Student: The target is a bacterial BrnT family toxin: MEFDWDEGNRHKNLRHGVHDWEIEEAFGGDSSTRPAASHSRFEEERFVIFGRARTSGKYLRIVYTVREIGGHRFIRPISAVEMRQREKRRYRRRQ

The starting nanobody is: QVQLVESGGGLVQAGGSLRLSCAASGFTFSILNMYWYRQAPGKEREWVAAISYSTGHTRYADSVKGRFTISRDNAKNTVYLQMNSLKPEDTAVYYCNVVAMGDFGTSTDYWGQGTQVTVSA

Where do they meet?

Tutor: The site includes the target's N-terminal residues, a helix carrying Trp21, Glu24, Glu25, Phe27 and Gly28, a loop with Arg54 and Thr55, and strand residues such as Ile75. Nanobody numbering runs sequentially along the chain. All structures and outcomes here are computed predictions, unverified by experiment.

Student: In the binder's CDR1, Ile31 grazes target Met1, and Asn33 hydrogen-bonds to the backbone of target Glu24. What do Ile31→Leu and Asn33→Asp do together?

Tutor: Predicted affinity decreases sharply, and no reliable pose emerges. Aspartate may be repelled by target Glu24 and Glu25, though either mutation could be responsible.

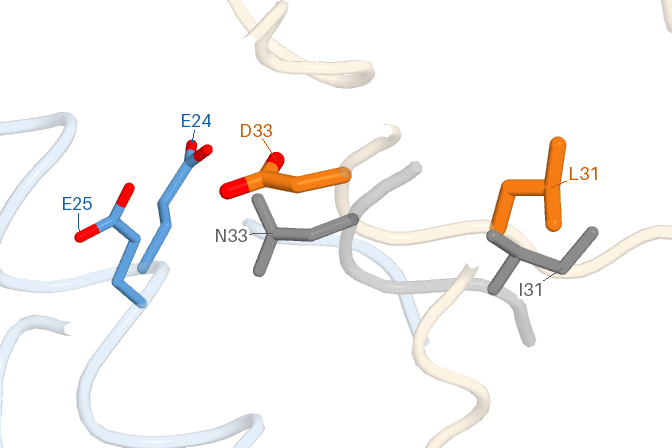
Asn33→Asp and Ile31→Leu near target Glu24 and Glu25, with old side chains gray, new ones orange and target residues blue. These views use one predicted model apiece and draw its polar contacts as dashes; a bond that most other predictions lack is treated as absent in the text.

Student: Ser54 in CDR2 hydrogen-bonds to target Glu24. What about Ser54→Arg?

Tutor: It ranks lower. Arginine forms a salt bridge with target Glu2 and lies against Phe3, bonding to its backbone. These gains apparently fail to repay losing serine's bond and fitting in a long side chain.

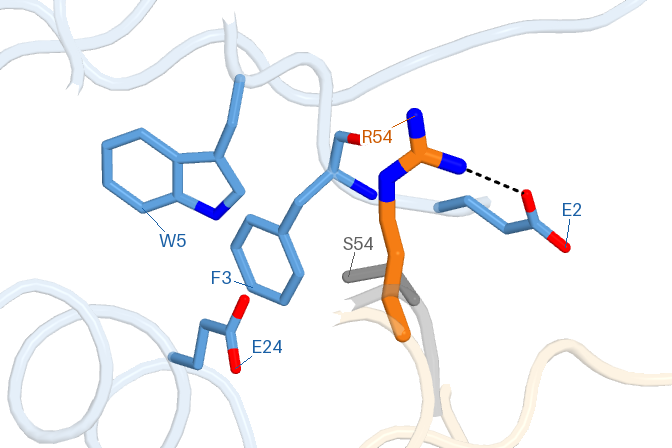
Ser54→Arg near target Glu2, Phe3, Trp5 and Glu24.

Student: Leu32 in CDR1 rests on target Phe3 and Phe27. Suppose Leu32→Tyr comes with Ser54→Thr, at that same Glu24 contact?

Tutor: The variant ranks far lower, with no dependable pose. Tyrosine may be too bulky beside the phenylalanines, or threonine's methyl may crowd the hydrogen bond.

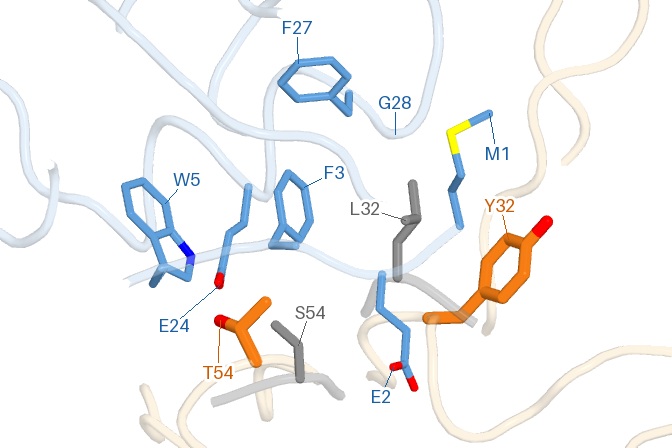
Leu32→Tyr and Ser54→Thr, laid onto the earlier pose, near target Phe3, Glu24 and Phe27.

Student: And Leu32→Ile alone, against those phenylalanines?

Tutor: Predicted affinity increases, making this the baseline. Isoleucine keeps only the contact with target Phe3. Elsewhere, binder His57 settles on target Trp21, Arg59 bonds to target Thr55, and Met101 gains a backbone hydrogen bond with target Met1. The different branching may seat the surrounding loops better.

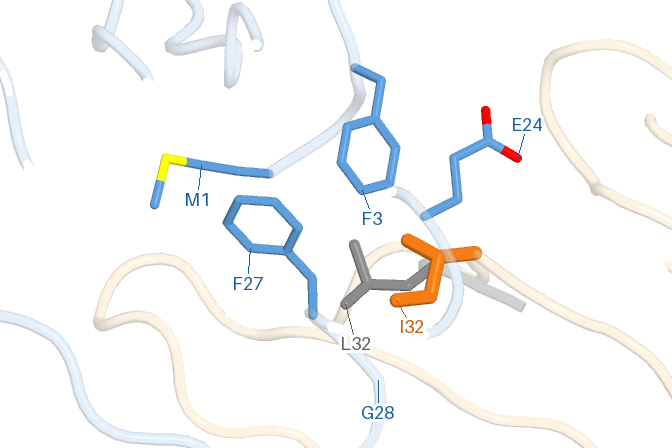
Leu32→Ile near target Met1, Phe3 and Phe27.

Student: With His57 on target Trp21, and CDR3's Asn97 hydrogen-bonded to target Arg54, how do His57→Gly and Asn97→Trp fare?

Tutor: They are predicted to be strongly deleterious, leaving the pose uncertain. Glycine removes a ring contact, while tryptophan probably crowds the arginine and cannot replace asparagine's hydrogen-bond acceptor.

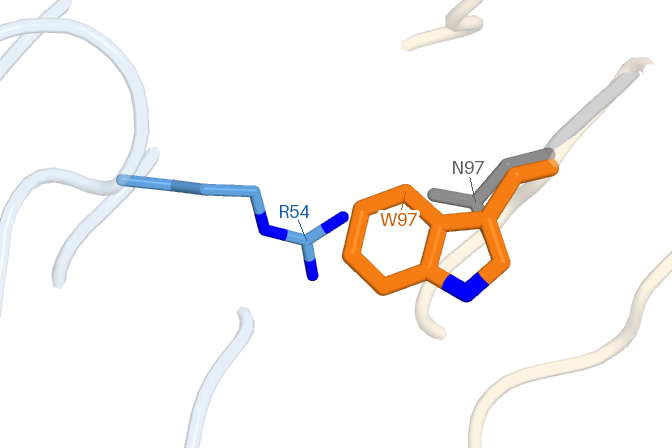
Asn97→Trp, laid onto the earlier pose, beside target Arg54.

Student: Ser107 in CDR3 sits against target Gly28 and bonds to the Gly29 backbone. What happens with Ser107→Asp?

Tutor: It is predicted to bind much more weakly, without a trustworthy pose. This close approach to the backbone probably suits a small hydroxyl better than a carboxylate, particularly with target Asp30 nearby.

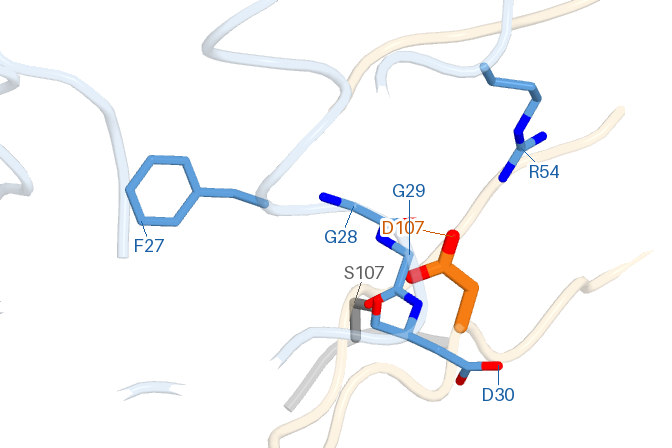
Ser107→Asp, laid onto the earlier pose, near target Gly28, Gly29 and Asp30.

Student: Also in CDR3, Met101 touches target Met1, Phe27 and Ile75, while Gly105 just brushes Met1. What of Met101→Ala with Gly105→Asp?

Tutor: Predicted affinity falls steeply, and the placement becomes unreliable. The pair removes nonpolar bulk and adds charge beside a hydrophobic patch, and either could hurt.

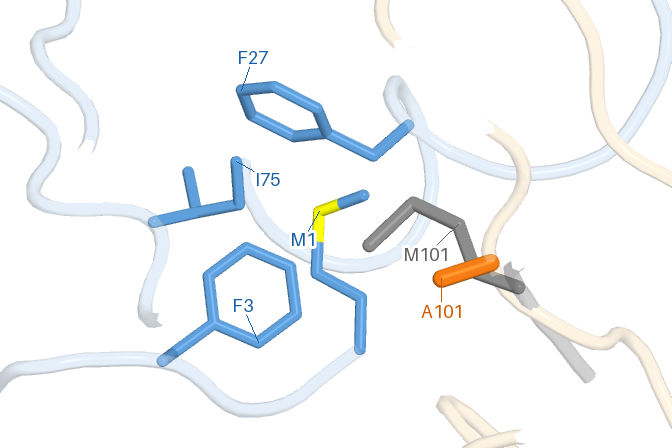
Met101→Ala near target Met1, Phe3, Phe27 and Ile75.

Student: Binder Ser30 lies against target Met1 and Glu2, and binder Thr55 skims target Trp5 and Glu24. How about Ser30→Thr with Thr55→Tyr?

Tutor: That ranks lower. Thr30 adds a bond to the target's Met1 backbone, and Tyr55 reaches target Trp5, Arg10 and Asp20, hydrogen-bonding to the latter two. However, binder Ser52 loses its bond to target Glu24, which may matter more.

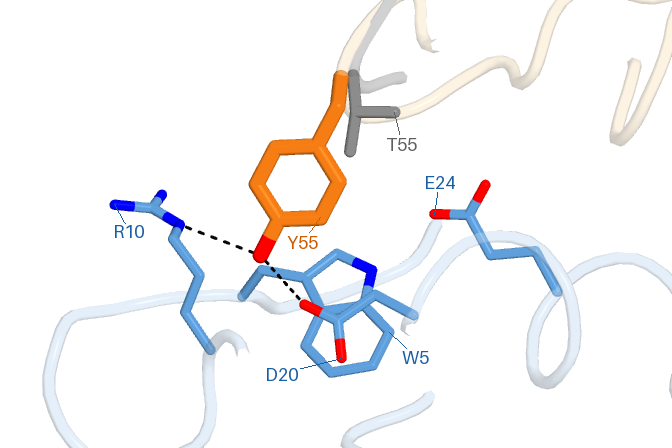
Thr55→Tyr near target Trp5, Arg10, Asp20 and Glu24.

Student: Ile32 leans on target Phe3, and Met101 on the hydrophobic patch. What do Ile32→Val and Met101→His give?

Tutor: A far lower rank and no convincing pose. Valine is shorter and histidine more polar, so both plausibly weaken the nonpolar packing.

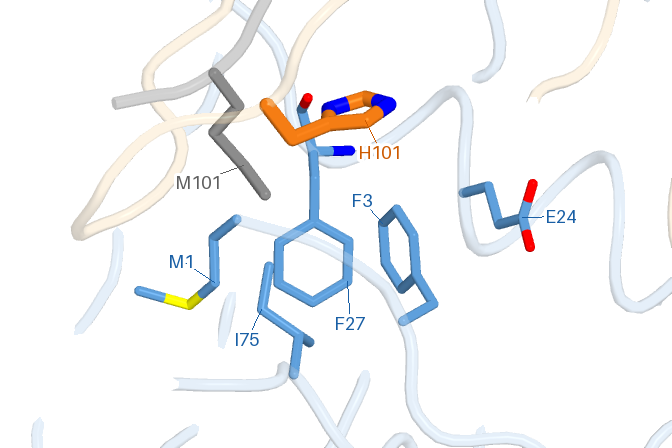
Met101→His near target Met1, Phe3, Phe27 and Ile75.

Student: What about Met101→Leu on that patch, with Gly105→Leu where glycine hardly reaches target Met1?

Tutor: This variant is predicted to bind more tightly and becomes the baseline. Leu101 keeps the backbone bond to target Met1 and the contact with Phe27. Leu105 spreads over target Met1, Phe27, Tyr64 and Ile75. Fuller coverage of the patch is the likely reason, although neither mutation is assessed alone.

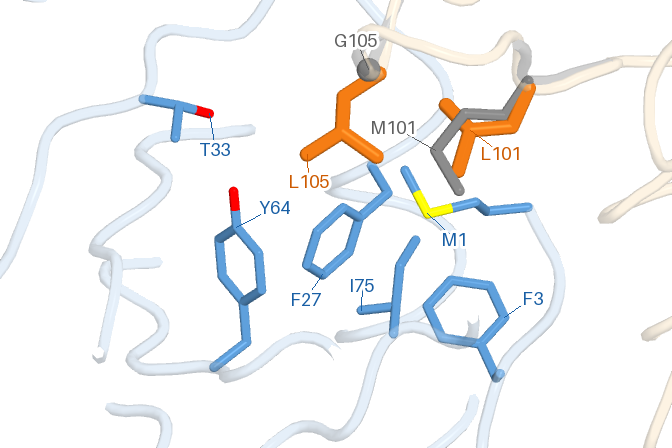
Met101→Leu and Gly105→Leu near target Met1, Phe27, Tyr64 and Ile75.

Student: Asp103 in CDR3 makes only glancing contact with target Met1. Does Asp103→Glu matter?

Tutor: It is predicted to be neutral, so aspartate stays. Glutamate is just as peripheral, its extra length apparently finding no partner.

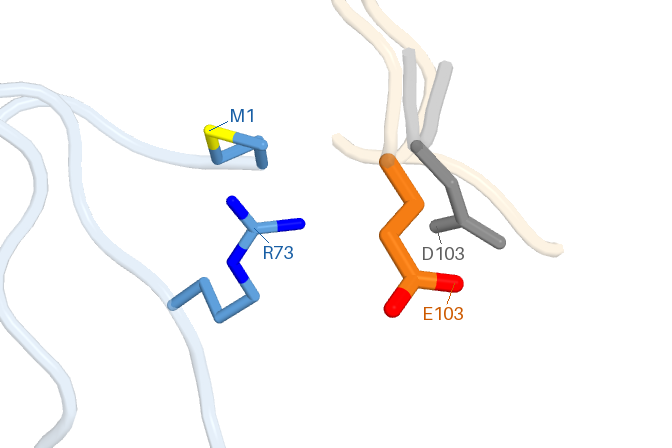
Asp103→Glu near target Met1 and Arg73.

Student: Asn33 now only skims target Glu24 and Glu25, and Ala100 in CDR3 has no lasting target contact. What do Asn33→His and Ala100→Ser do?

Tutor: They are predicted to be beneficial, and both enter the baseline. His33 lies against both glutamates and hydrogen-bonds to Glu24, while binder Asp103 gains a backbone bond to target Arg73. Histidine's reach and donor ability probably suit this acidic surface. Ser100 makes no steady contact but could contribute through loop shape.

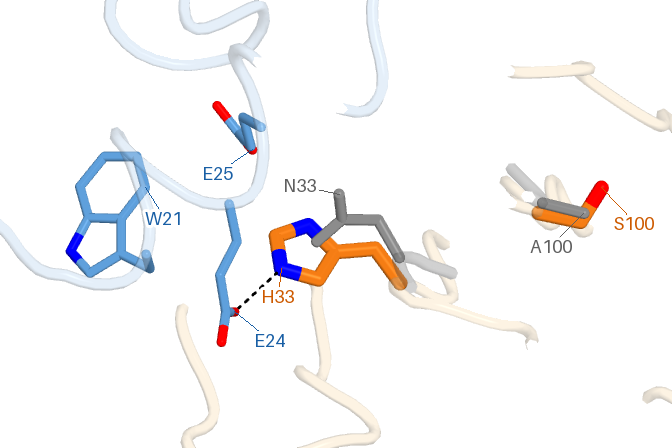
Asn33→His and Ala100→Ser, with target Trp21, Glu24 and Glu25.

Student: With Asp103 now bonded to target Arg73, what does Asp103→Glu do?

Tutor: The ranking is essentially unchanged, and aspartate remains. Glutamate only brushes target Met1 and Arg73, suggesting that the bond contributes little.

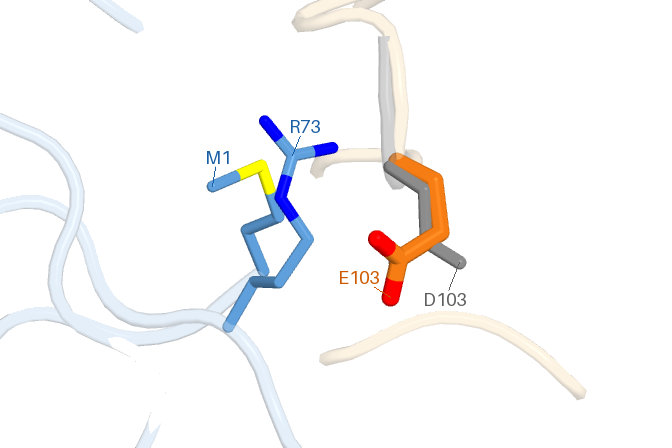
Asp103→Glu in the His33 design, near target Met1 and Arg73.

Student: And Asp103→Gly there, with Ser107→Ile at the contact with target Gly28 and Gly29?

Tutor: Predicted affinity decreases greatly. Ile107 touches target Phe27 and Gly28, but the bonds to Gly29 and Arg73 disappear. Binder Leu101 shifts from target Phe27 to Met1 and Ile75, and His33 loses its Glu24 bond. Isoleucine's bulk or glycine's flexibility may displace the loop.

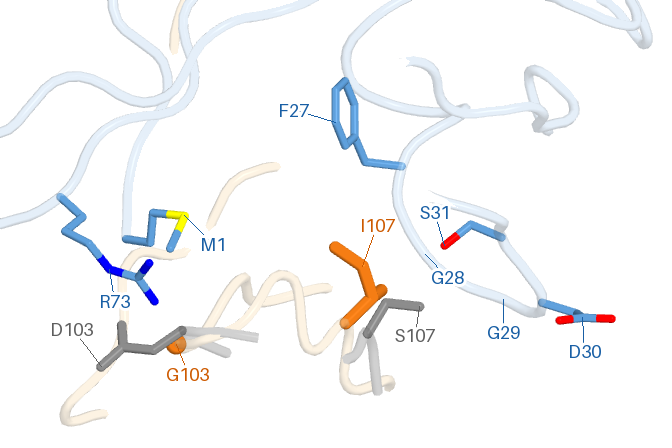
Ser107→Ile and Asp103→Gly near target Phe27, Gly28, Gly29 and Arg73.

Student: In CDR2, Tyr53 has no persistent target contact, and His57 rests on target Trp21. What about Tyr53→Lys with His57→Ser?

Tutor: The pair is predicted to be neutral and is not kept. Lys53 grazes target Glu2, and Ser57 scarcely reaches Trp21. The histidine contact seems dispensable, unless the mutations offset each other.

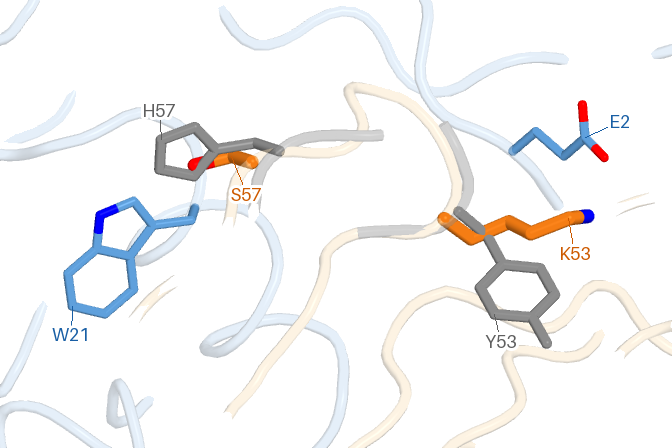
His57→Ser and Tyr53→Lys near target Trp21 and Glu2.

Student: Ser54 now lightly touches target Phe3, Trp5 and Glu24. What if Ser54→Arg accompanies Tyr53→Lys?

Tutor: That ranks much lower. Lys53 forms a salt bridge with target Glu2, and the new arginine meets target Trp5 and bonds to the Phe3 backbone. Binder His33 trades its bond with target Glu24 for one to the Glu25 backbone, suggesting that the long side chains shift the interface.

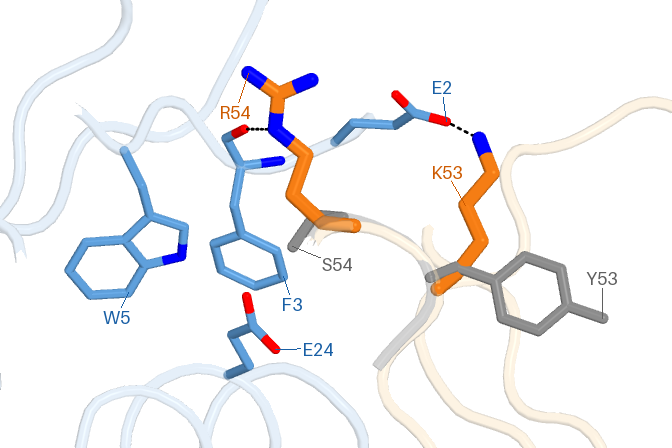
Ser54→Arg and Tyr53→Lys near target Glu2, Phe3, Trp5 and Glu24.

Student: And Ser54→Arg with Thr106→Arg, at a CDR3 position without steady target contact?

Tutor: The variant is predicted to bind far more weakly. Arg106 finds no stable partner, and the binder's Arg54 lies on target Trp5. His33 again switches to the target's Glu25 backbone, Ser52 also releases Glu24, and Asp103 lets go of Arg73. Arginine at 54 is the likely cause, since it also ranks lower alone.

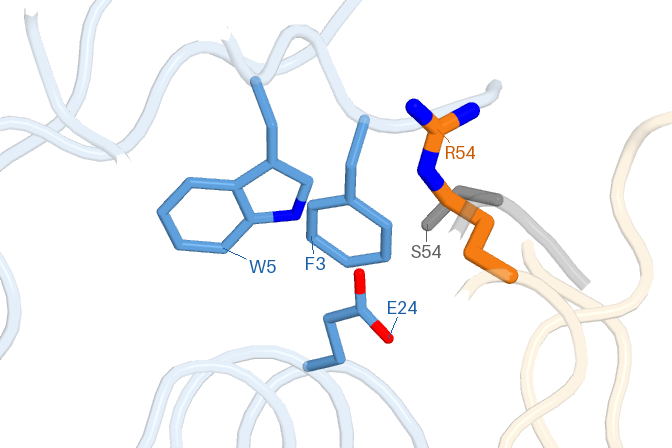
Ser54→Arg near target Phe3, Trp5 and Glu24.

Student: Which design is best overall?

Tutor: The one carrying Leu32→Ile, Asn33→His, Ala100→Ser, Met101→Leu and Gly105→Leu. It ranks far above the start, with a confidently predicted interface: QVQLVESGGGLVQAGGSLRLSCAASGFTFSIIHMYWYRQAPGKEREWVAAISYSTGHTRYADSVKGRFTISRDNAKNTVYLQMNSLKPEDTAVYYCNVVSLGDFLTSTDYWGQGTQVTVSA

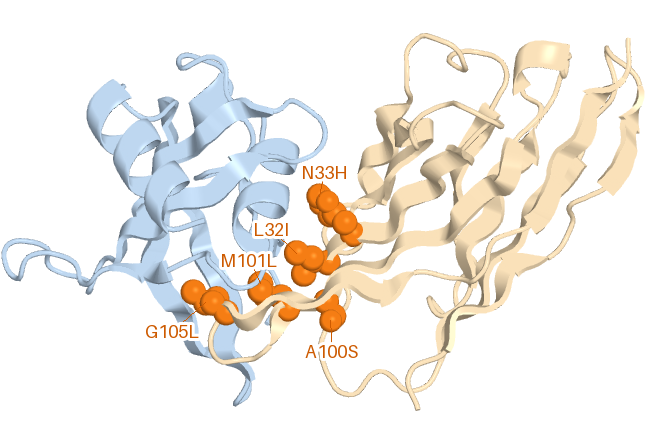
The whole final complex, with the target pale blue, the binder pale orange and side chains that differ from the start as orange spheres.

Student: So what does this target want from a binder?

Tutor: The predictions favor aliphatic side chains on its hydrophobic surface: Ile32 against target Phe3, Leu101 against Phe27, and Leu105 across Met1, Phe27, Tyr64 and Ile75. They favor hydrogen bonds from binder His33 and Ser52 to target Glu24, and a small hydroxyl at 107 against the target's Gly28 and Gly29. The best design also retains Tyr35 and Arg59 at target Glu25, and Asn97 and Asp109 at target Arg54.

They disfavor arginine at binder position 54 and aspartate at 107. Paired mutations suggest, less firmly, avoiding acids at 33 and 105, bulk at 55, 97 and 107, tyrosine or valine at 32, and small or polar residues at 101. Variants that add contacts while losing a hydrogen bond to target Glu24 consistently rank lower.